Q: The target is a DUF2218 domain-containing protein from Actinomycetes.

Target sequence: MQTLTGQMATDRPERYAKQLASHWAERGPATEEDGATVLRWEGGQVISMTPQDGTLAVQVSVPEGEDLERFAQVVKVHLERFGQRDELTVVWDE

Starting minibinder: SPDPAARALYRIIMADPRLRRILRRVARNRRLIGDPRVREEFFRALGGPLTRQDLREVVEVEAQ

A model of the two together, with the target as the first chain:
């Protein structure tokens, strides 16, 4: 698995985790795991969203040989759309 | 007019010849937005799901 971790600073991290899970509910239900909202799909993609004080921690994973950067960009674009009014930005860790 | 998120998704799609061909087919026949086989084609090629709303928005960008 290839993994990328990042943050989206917000005072409503639970709201955005729930909103993304609802947006992609057609692909399957989210699960709650150790304080994270987790989306897993049959292509092996995983999105894990952990609300923290003042931020939403985001982790995206894809199988080896898949395009991690492309998948991360798809997730970032959606979260930033939901947070557009507050100008939220997903920043990936170095 | 399409929002910045739709434009970013469009750029991701247009960078891949396989995704680009699927998008152009849908742009010529918008009934395909609701076709689960087309959405599955996108999912396999993109590595992540596109909802009907996502497809509708990127088709709007293609139309410009």
């Amino acid at each position: 698995m290839q993994t990328l971790t990042g943050q989206m600073a917000t005072d409503r991290p639970e709201r955005y985790a729930k909103q993304l899970a609802s947006h992609w509910a057609e692909r399957g239900p989210a699960t709650e795991e150790d304080g994270a909202t987790v989306l897993r799909w049959e292509g092996g993609q995983v999105i894990s969203m952990t609300p923290q004080d003042g931020t939403l921690a985001v982790q995206v994973s894809v199988p080896e040989g898949e395009d991690l950067e492309r998948f991360a960009q798809v997730v970032k674009v959606h979260l930033e759309r939901f947070g557009q009014r507050d100008e939220l930005t997903v920043v990936w860790d170095e | 007019s399409p929002d910045p998120a739709a434009r970013a998704l469009y750029r991701i799609i247009m960078a891949d010849p396989r995704l680009r061909r699927i998008l152009r087919r849908v742009a010529r026949n918008r009934r395909l937005i609701g076709d689960p086989r087309v959405r599955e084609e996108f999912f396999r090629a993109l590595g992540g799901p596109l909802t009907r709303q996502d497809l509708r928005e990127v088709v709007e960008v293609e139309a410009q």

A: Every structure and outcome here is computed, and none has been measured in an experiment.

Q: How does the first candidate, with binder mutations p.Phe43Leu/p.Leu46Phe/p.Gly48Ile/p.Asp54Glu, compare with the start?

A: Originally, Phe43 rests on target Arg27 and Trp41, Leu46 meets target Arg70 and Val74, and Gly48 grazes target Phe71. Asp54 hydrogen-bonds to target His78 and forms a salt bridge with Arg81.

Computed binding goes up sharply, making this the running best. Leu43 adds target Gln45, while Phe46 keeps only a backbone hydrogen bond to Arg70. Ile48 covers target Arg70 and Val74, and Glu54 both touches and hydrogen-bonds to target His23 and His78. Binder Pro49 gains Phe71 and Val74, though binder Ala45 loses its bond to Arg70. Fuller loop packing and a longer acid may help, but no mutation can be credited alone.

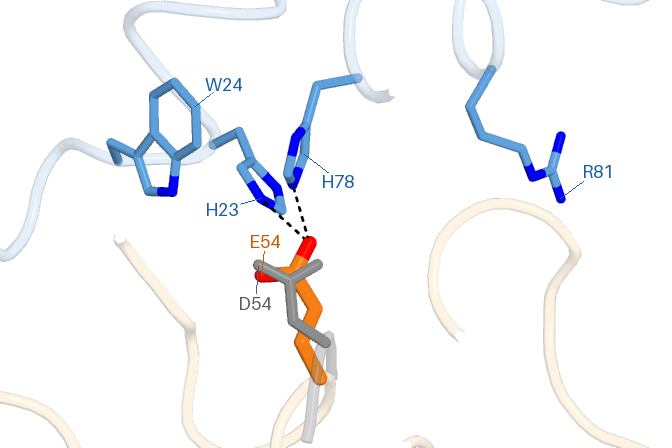
Binder p.Asp54Glu, old side chain gray and new orange, with target His23, Trp24, His78 and Arg81 in blue. In every panel, a dashed line is a polar contact in that particular model; only those that persist from model to model count as bonds in the text.

Q: What about p.Asp3Trp/p.Glu40Asp/p.Pro49Glu/p.Leu50Glu?

A: Asp3 pairs with target Arg81, while Glu40 and the Leu50 backbone engage target Arg27. Pro49 nestles among target Trp24, Arg27, Trp41, Phe71 and Val74. The candidate comes out far behind in the prediction, with no reliable placement. Charge in proline's largely nonpolar site is one possible cause.

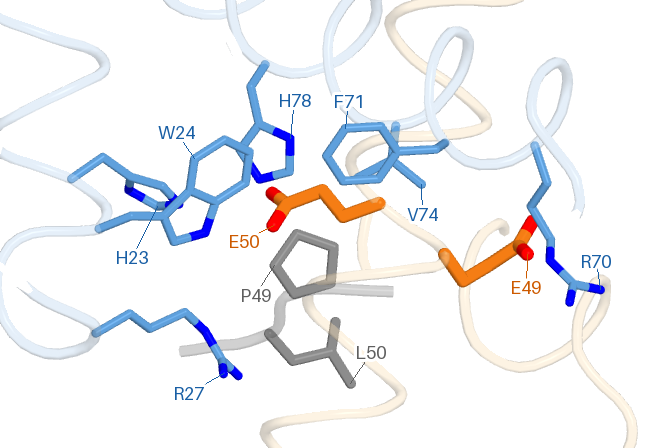
Mutations p.Pro49Glu/p.Leu50Glu overlaid on the earlier pose, near target Trp24, Arg27 and Phe71.

Q: And p.Pro49Glu/p.Glu54Tyr?

A: Pro49 occupies that aromatic patch, and Glu54 links target His23 and His78. Computed binding goes down steeply, and the binder's position becomes uncertain. Disturbing either site could account for it.

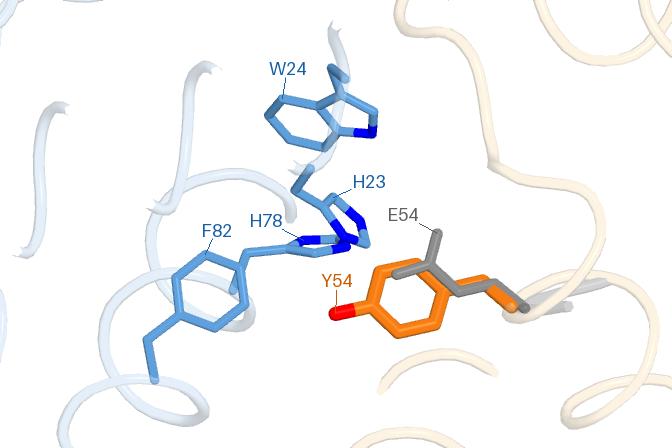
Mutation p.Glu54Tyr overlaid on the earlier pose, with target His23, Trp24, His78 and Phe82.

Q: What does p.Phe46Val do?

A: Phe46 hydrogen-bonds to target Arg70 through its backbone. The mutation is predicted to diminish binding. Val46 touches Arg70 without that bond, and binder Leu9 and Pro49 lose target Val74 and Phe71, respectively. Valine branches close to the backbone, which may suit this helix end poorly.

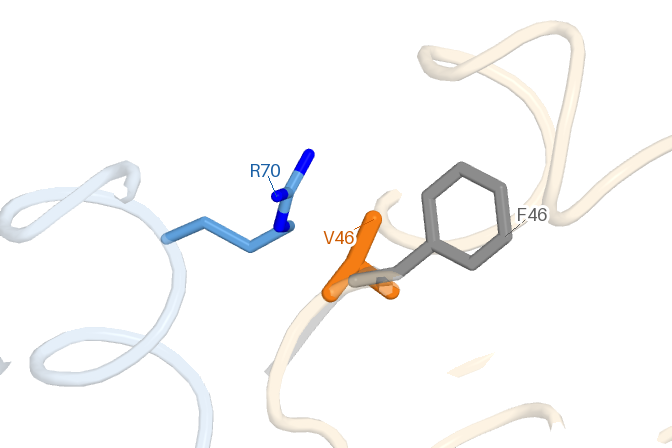
Mutation p.Phe46Val beside target Arg70.

Q: How does p.Ile12Thr/p.Asp16Glu/p.Leu19Gln/p.Phe46Gln fare?

A: These residues surround target Arg70: Ile12 lies against it and Gln73, Asp16 pairs with its charge, Leu19 brushes it, and Phe46 supplies the backbone bond. The candidate falls far behind in the prediction, without a dependable pose. Making the nonpolar side chains polar may undo this cradle.

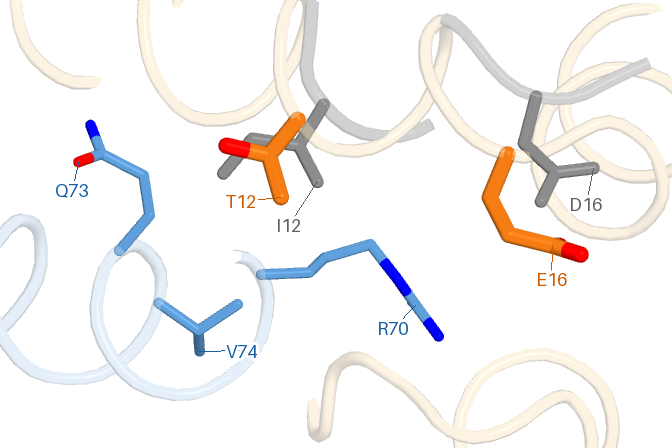
Mutations p.Ile12Thr/p.Asp16Glu with target Arg70, Gln73 and Val74.

Q: What happens with p.Arg44Met/p.Leu50Ala?

A: Arg44 only skims target Glu42 and Glu66, and the Leu50 backbone bonds to target Arg27. Computed binding drops greatly, and no clear arrangement emerges. Those contacts hardly explain it, though weaker charge attraction or altered loop shape could contribute.

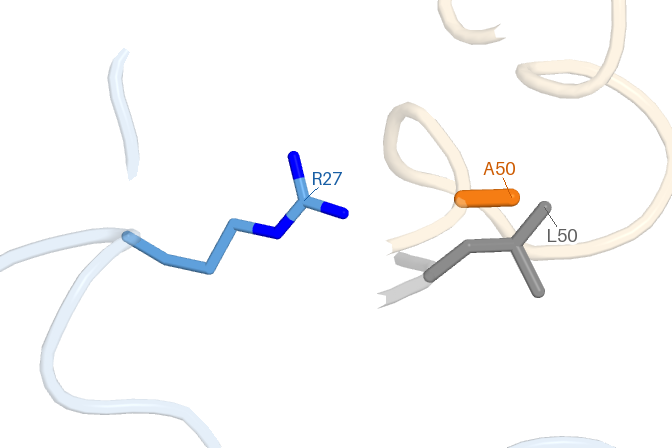
Mutation p.Leu50Ala beside target Arg27.

Q: And p.Ile12Gln alone?

A: Ile12, in the binder's first helix, leans on target Arg70 and Gln73. The mutation is predicted to diminish binding severely, leaving the docking unresolved. This spot probably needs a hydrophobic group against the carbon stems of those polar side chains.

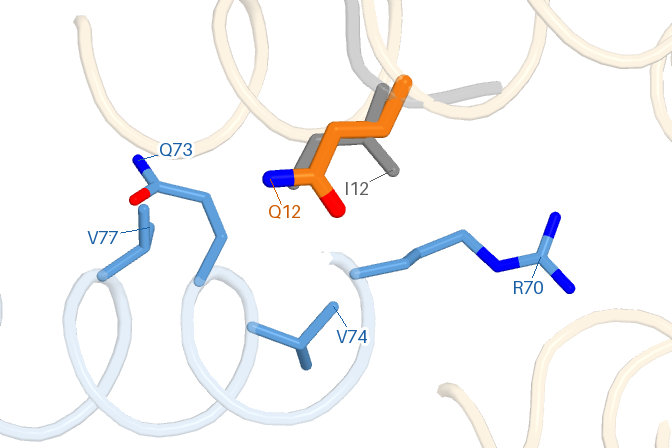
Mutation p.Ile12Gln with target Arg70, Gln73, Val74 and Val77.

Q: What about p.Pro49Glu by itself?

A: Pro49 fills the target's aromatic patch, its backbone hydrogen-bonded to Trp24. This candidate comes out far behind in the prediction. Glu49 merely grazes target Trp24 and Arg27, and the binder shifts, gaining some contacts but losing others, including its Glu40 salt bridge to Arg27. A carboxylate likely resists burial where a compact, nonpolar ring fits.

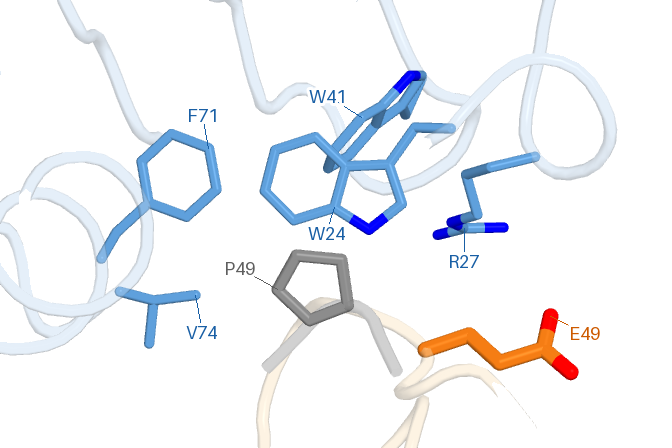
Mutation p.Pro49Glu among target Trp24, Arg27, Trp41, Phe71 and Val74.

Q: How does p.Asp3Asn/p.Glu40Asp/p.Ile48Asn/p.Glu54Arg compare?

A: Asp3 and Glu40 pair with target Arg81 and Arg27, Ile48 covers target Arg70 and Val74, and Glu54 holds the target histidines. Computed binding goes down heavily, with no trustworthy pose. Losing negative charge against an arginine-rich surface may matter, as may losing nonpolar packing.

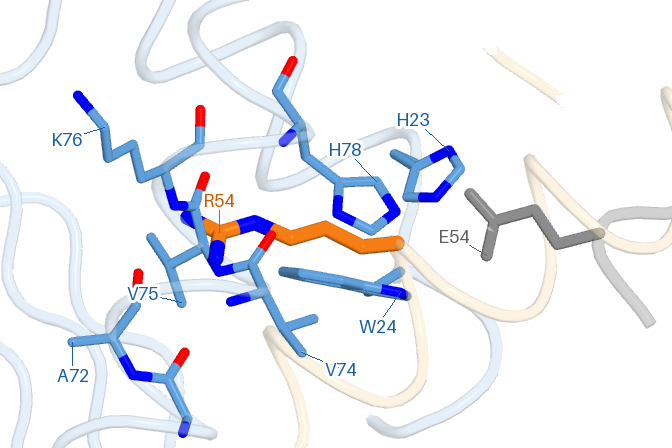
Mutation p.Glu54Arg overlaid on the earlier pose, near target His23, Trp24, Val74 and His78.

Q: What does p.Glu54Asn change?

A: Glu54 hydrogen-bonds to target His23 and His78. The candidate comes out behind in the prediction. Asn54 retains only the bond to His23, and binder Ile48 loses target Val74. The shorter, neutral amide seems unable to span the histidines.

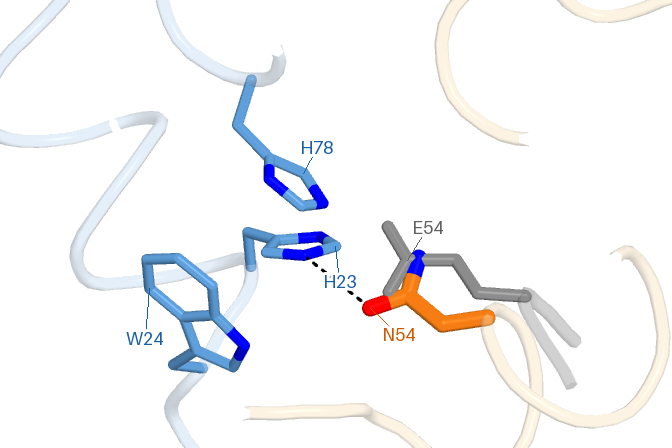
Mutation p.Glu54Asn with target His23, Trp24 and His78.

Q: And p.Glu54Leu?

A: Glu54 offers those same histidines both packing and hydrogen bonds. Leucine is predicted to diminish binding greatly, and the binder cannot be placed reliably. Since asparagine keeps some bonding and costs less, polar contact appears important here.

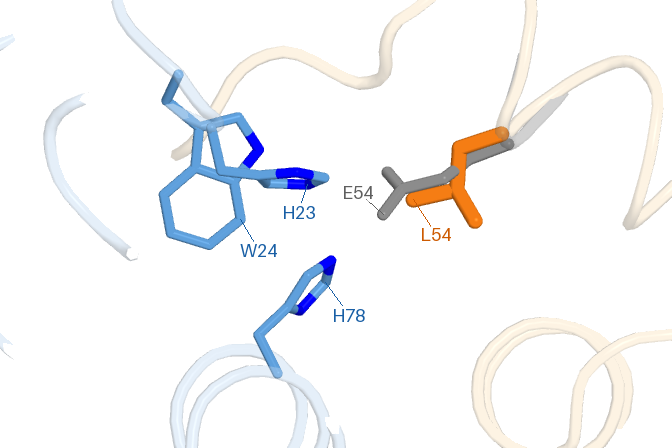
Mutation p.Glu54Leu overlaid on the earlier pose, with target His23, Trp24 and His78.

Q: What comes of p.Phe46Trp/p.Leu50Gly?

A: The Phe46 and Leu50 backbones bond to target Arg70 and Arg27, respectively. Computed binding falls sharply, and the complex is poorly defined. Tryptophan may crowd the helix end, or glycine may loosen the loop, but their effects are not separated.

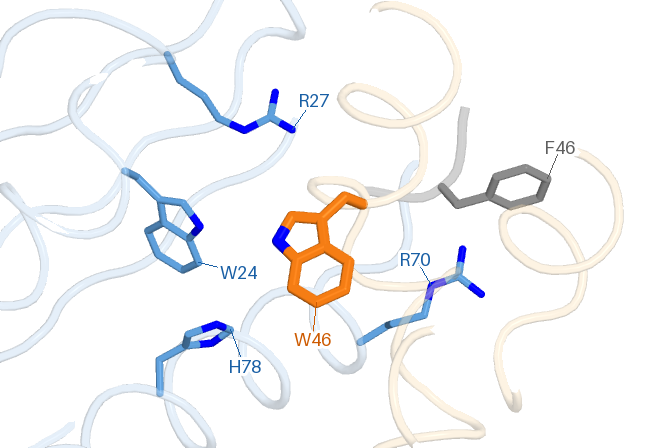
Mutation p.Phe46Trp overlaid on the earlier pose, with target Trp24, Arg27, Arg70 and His78.

Q: How about p.Ala8Tyr/p.Ile12His?

A: Ala8 sits against target Val77, and Ile12 against target Arg70 and Gln73. The candidate lands far behind in the prediction, with no settled orientation. Rings may be too bulky where the binder and target helices meet.

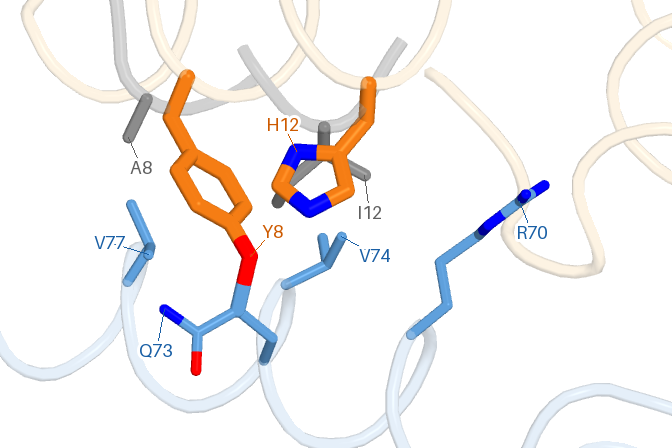
Mutations p.Ala8Tyr/p.Ile12His with target Arg70, Gln73, Val74 and Val77.

Q: What is the effect of p.Ile48Trp?

A: Ile48 reaches from the binder's loop to target Arg70 and Val74. Computed binding goes down. Trp48 contacts target Trp24, Val74 and His78 in a shifted pose, while binder Leu9, Phe46 and Pro49 lose target Val74, Arg70 and Phe71, respectively. The large ring apparently finds room at its neighbours' expense.

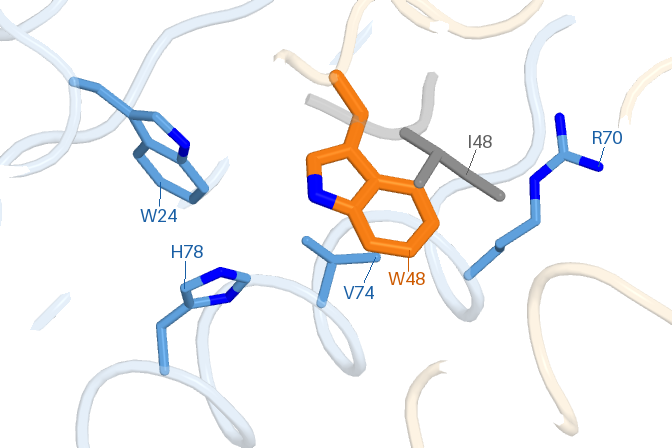
Mutation p.Ile48Trp with target Trp24, Arg70, Val74 and His78.

Q: And p.Ala15Ser/p.Ile22Leu?

A: Neither Ala15, in the first helix, nor Ile22, in the second, touches the target consistently. The candidate comes out ahead in the prediction and becomes the running best. The new residues also lack lasting contacts, and binder Leu43 loses target Arg27. The contacts do not explain the gain; an adjustment within the binder is possible.

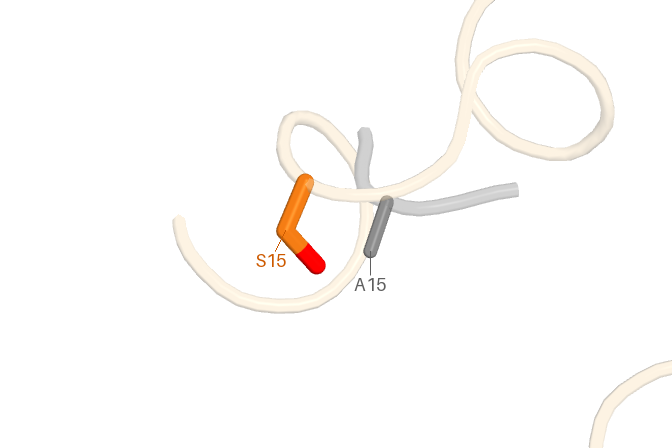
Mutation p.Ala15Ser, with no target residue near enough to draw.

Q: How does p.Phe46Glu fare?

A: Phe46 still offers its backbone to target Arg70. Computed binding goes down a long way. Glu46 keeps that bond and adds a salt bridge to Arg70, but binder Leu43 loses target Phe71 and binder Ile48 loses target Val74. As the valine result also suggests, phenylalanine may support the surrounding packing, which an added charge pair does not replace.

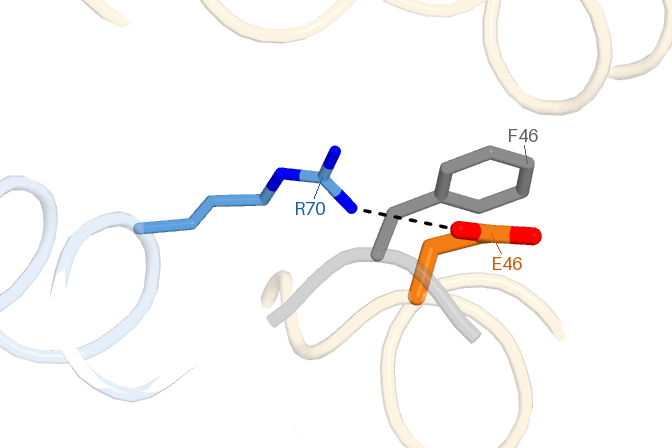
Mutation p.Phe46Glu beside target Arg70.

Q: What about p.Ala5Gly/p.Arg7Lys/p.Leu19Lys/p.Leu50Ala?

A: Ala5 brushes target Arg81, Arg7 has no regular target partner, Leu19 now rests on target Arg70, and the Leu50 backbone bonds to target Arg27. The set is predicted to diminish binding strongly and yields no credible pose. Glycine could weaken the helix, or Lys19 repel Arg70. Every candidate replacing Leu50 so far fares badly, though none isolates it.

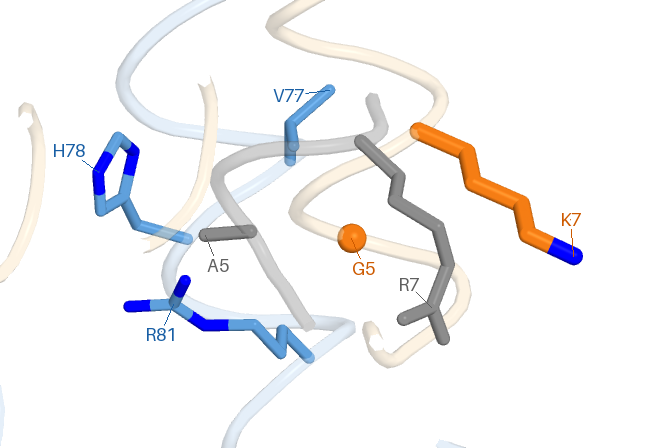
Mutations p.Ala5Gly/p.Arg7Lys with target Val77, His78 and Arg81.

Q: And p.Arg44His/p.Gly47Ile/p.Pro49Glu/p.Glu54Ser?

A: Arg44 skims target Gln45 and Glu66, and Gly47 bonds backbone to backbone with target Phe71. Pro49 and Glu54 hold the aromatic patch and the histidines. This candidate comes out far behind in the prediction, its placement uncertain. The p.Pro49Glu mutation, damaging alone, may suffice, though bulk at position 47 could also obstruct the close approach.

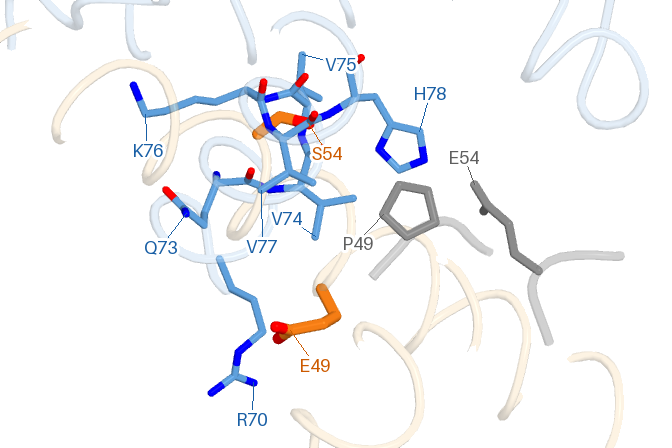
Mutations p.Pro49Glu/p.Glu54Ser overlaid on the earlier pose, near target Arg70, Val74 and His78.

Q: What does p.Leu19Ala do?

A: Leu19, in the binder's second helix, lies against target Arg70. The mutation is predicted to boost binding and joins the running best. Ala19 makes no persistent target contact, and binder Pro49 loses its backbone bond to target Trp24. These losses do not explain the improvement, although a smaller neighbour might give Arg70 room to settle.

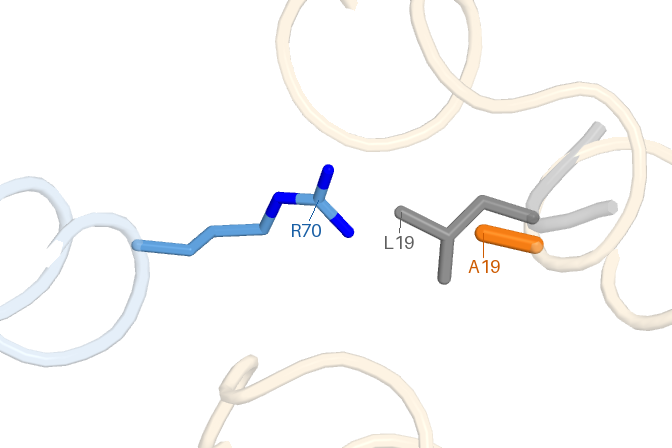
Mutation p.Leu19Ala beside target Arg70.

Q: Which design is best overall?

A: The one carrying p.Ala15Ser/p.Leu19Ala/p.Ile22Leu/p.Phe43Leu/p.Leu46Phe/p.Gly48Ile/p.Asp54Glu. It comes out far ahead of the start in the prediction, with a confidently modelled interface.

Final sequence: SPDPAARALYRIIMSDPRARRLLRRVARNRRLIGDPRVREEFLRAFGIPLTRQELREVVEVEAQ

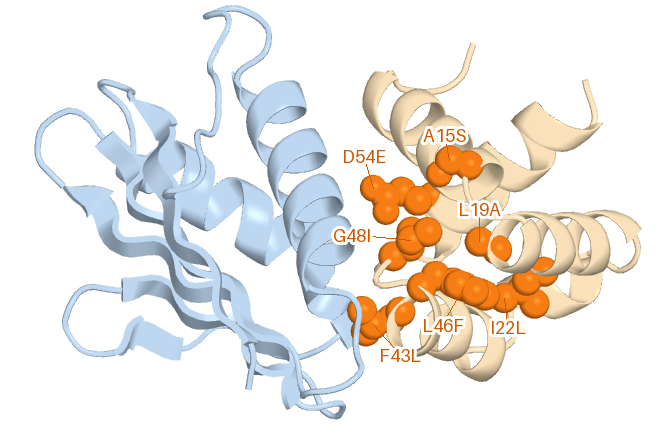
The final complex, target pale blue and binder pale orange, with side chains that differ from the start as orange spheres.

Q: What does this target want from a binder?

A: The predictions favor compact, nonpolar packing around target Trp24, Trp41, Phe71 and Val74, centred on binder Pro49 with Leu43 alongside and Gly47 allowing a backbone bond. Around target Arg70, they favor binder Ile12 and Ile48 for packing, acidic Asp16, Phe46 at the helix end and a small alanine at position 19.

Binder Glu54 appears to have the reach and polarity to link target His23 and His78. Binder Ala8 and Leu9 lie along the target helix, while acidic Asp3 and Glu40 pair with target Arg81 and Arg27, though these are not tested singly.

The predictions disfavor glutamate at binder positions 46 and 49, glutamine at 12, valine at 46, tryptophan at 48, and a shorter amide or leucine at 54. They tend to reward keeping the existing packing over adding a contact that disturbs it.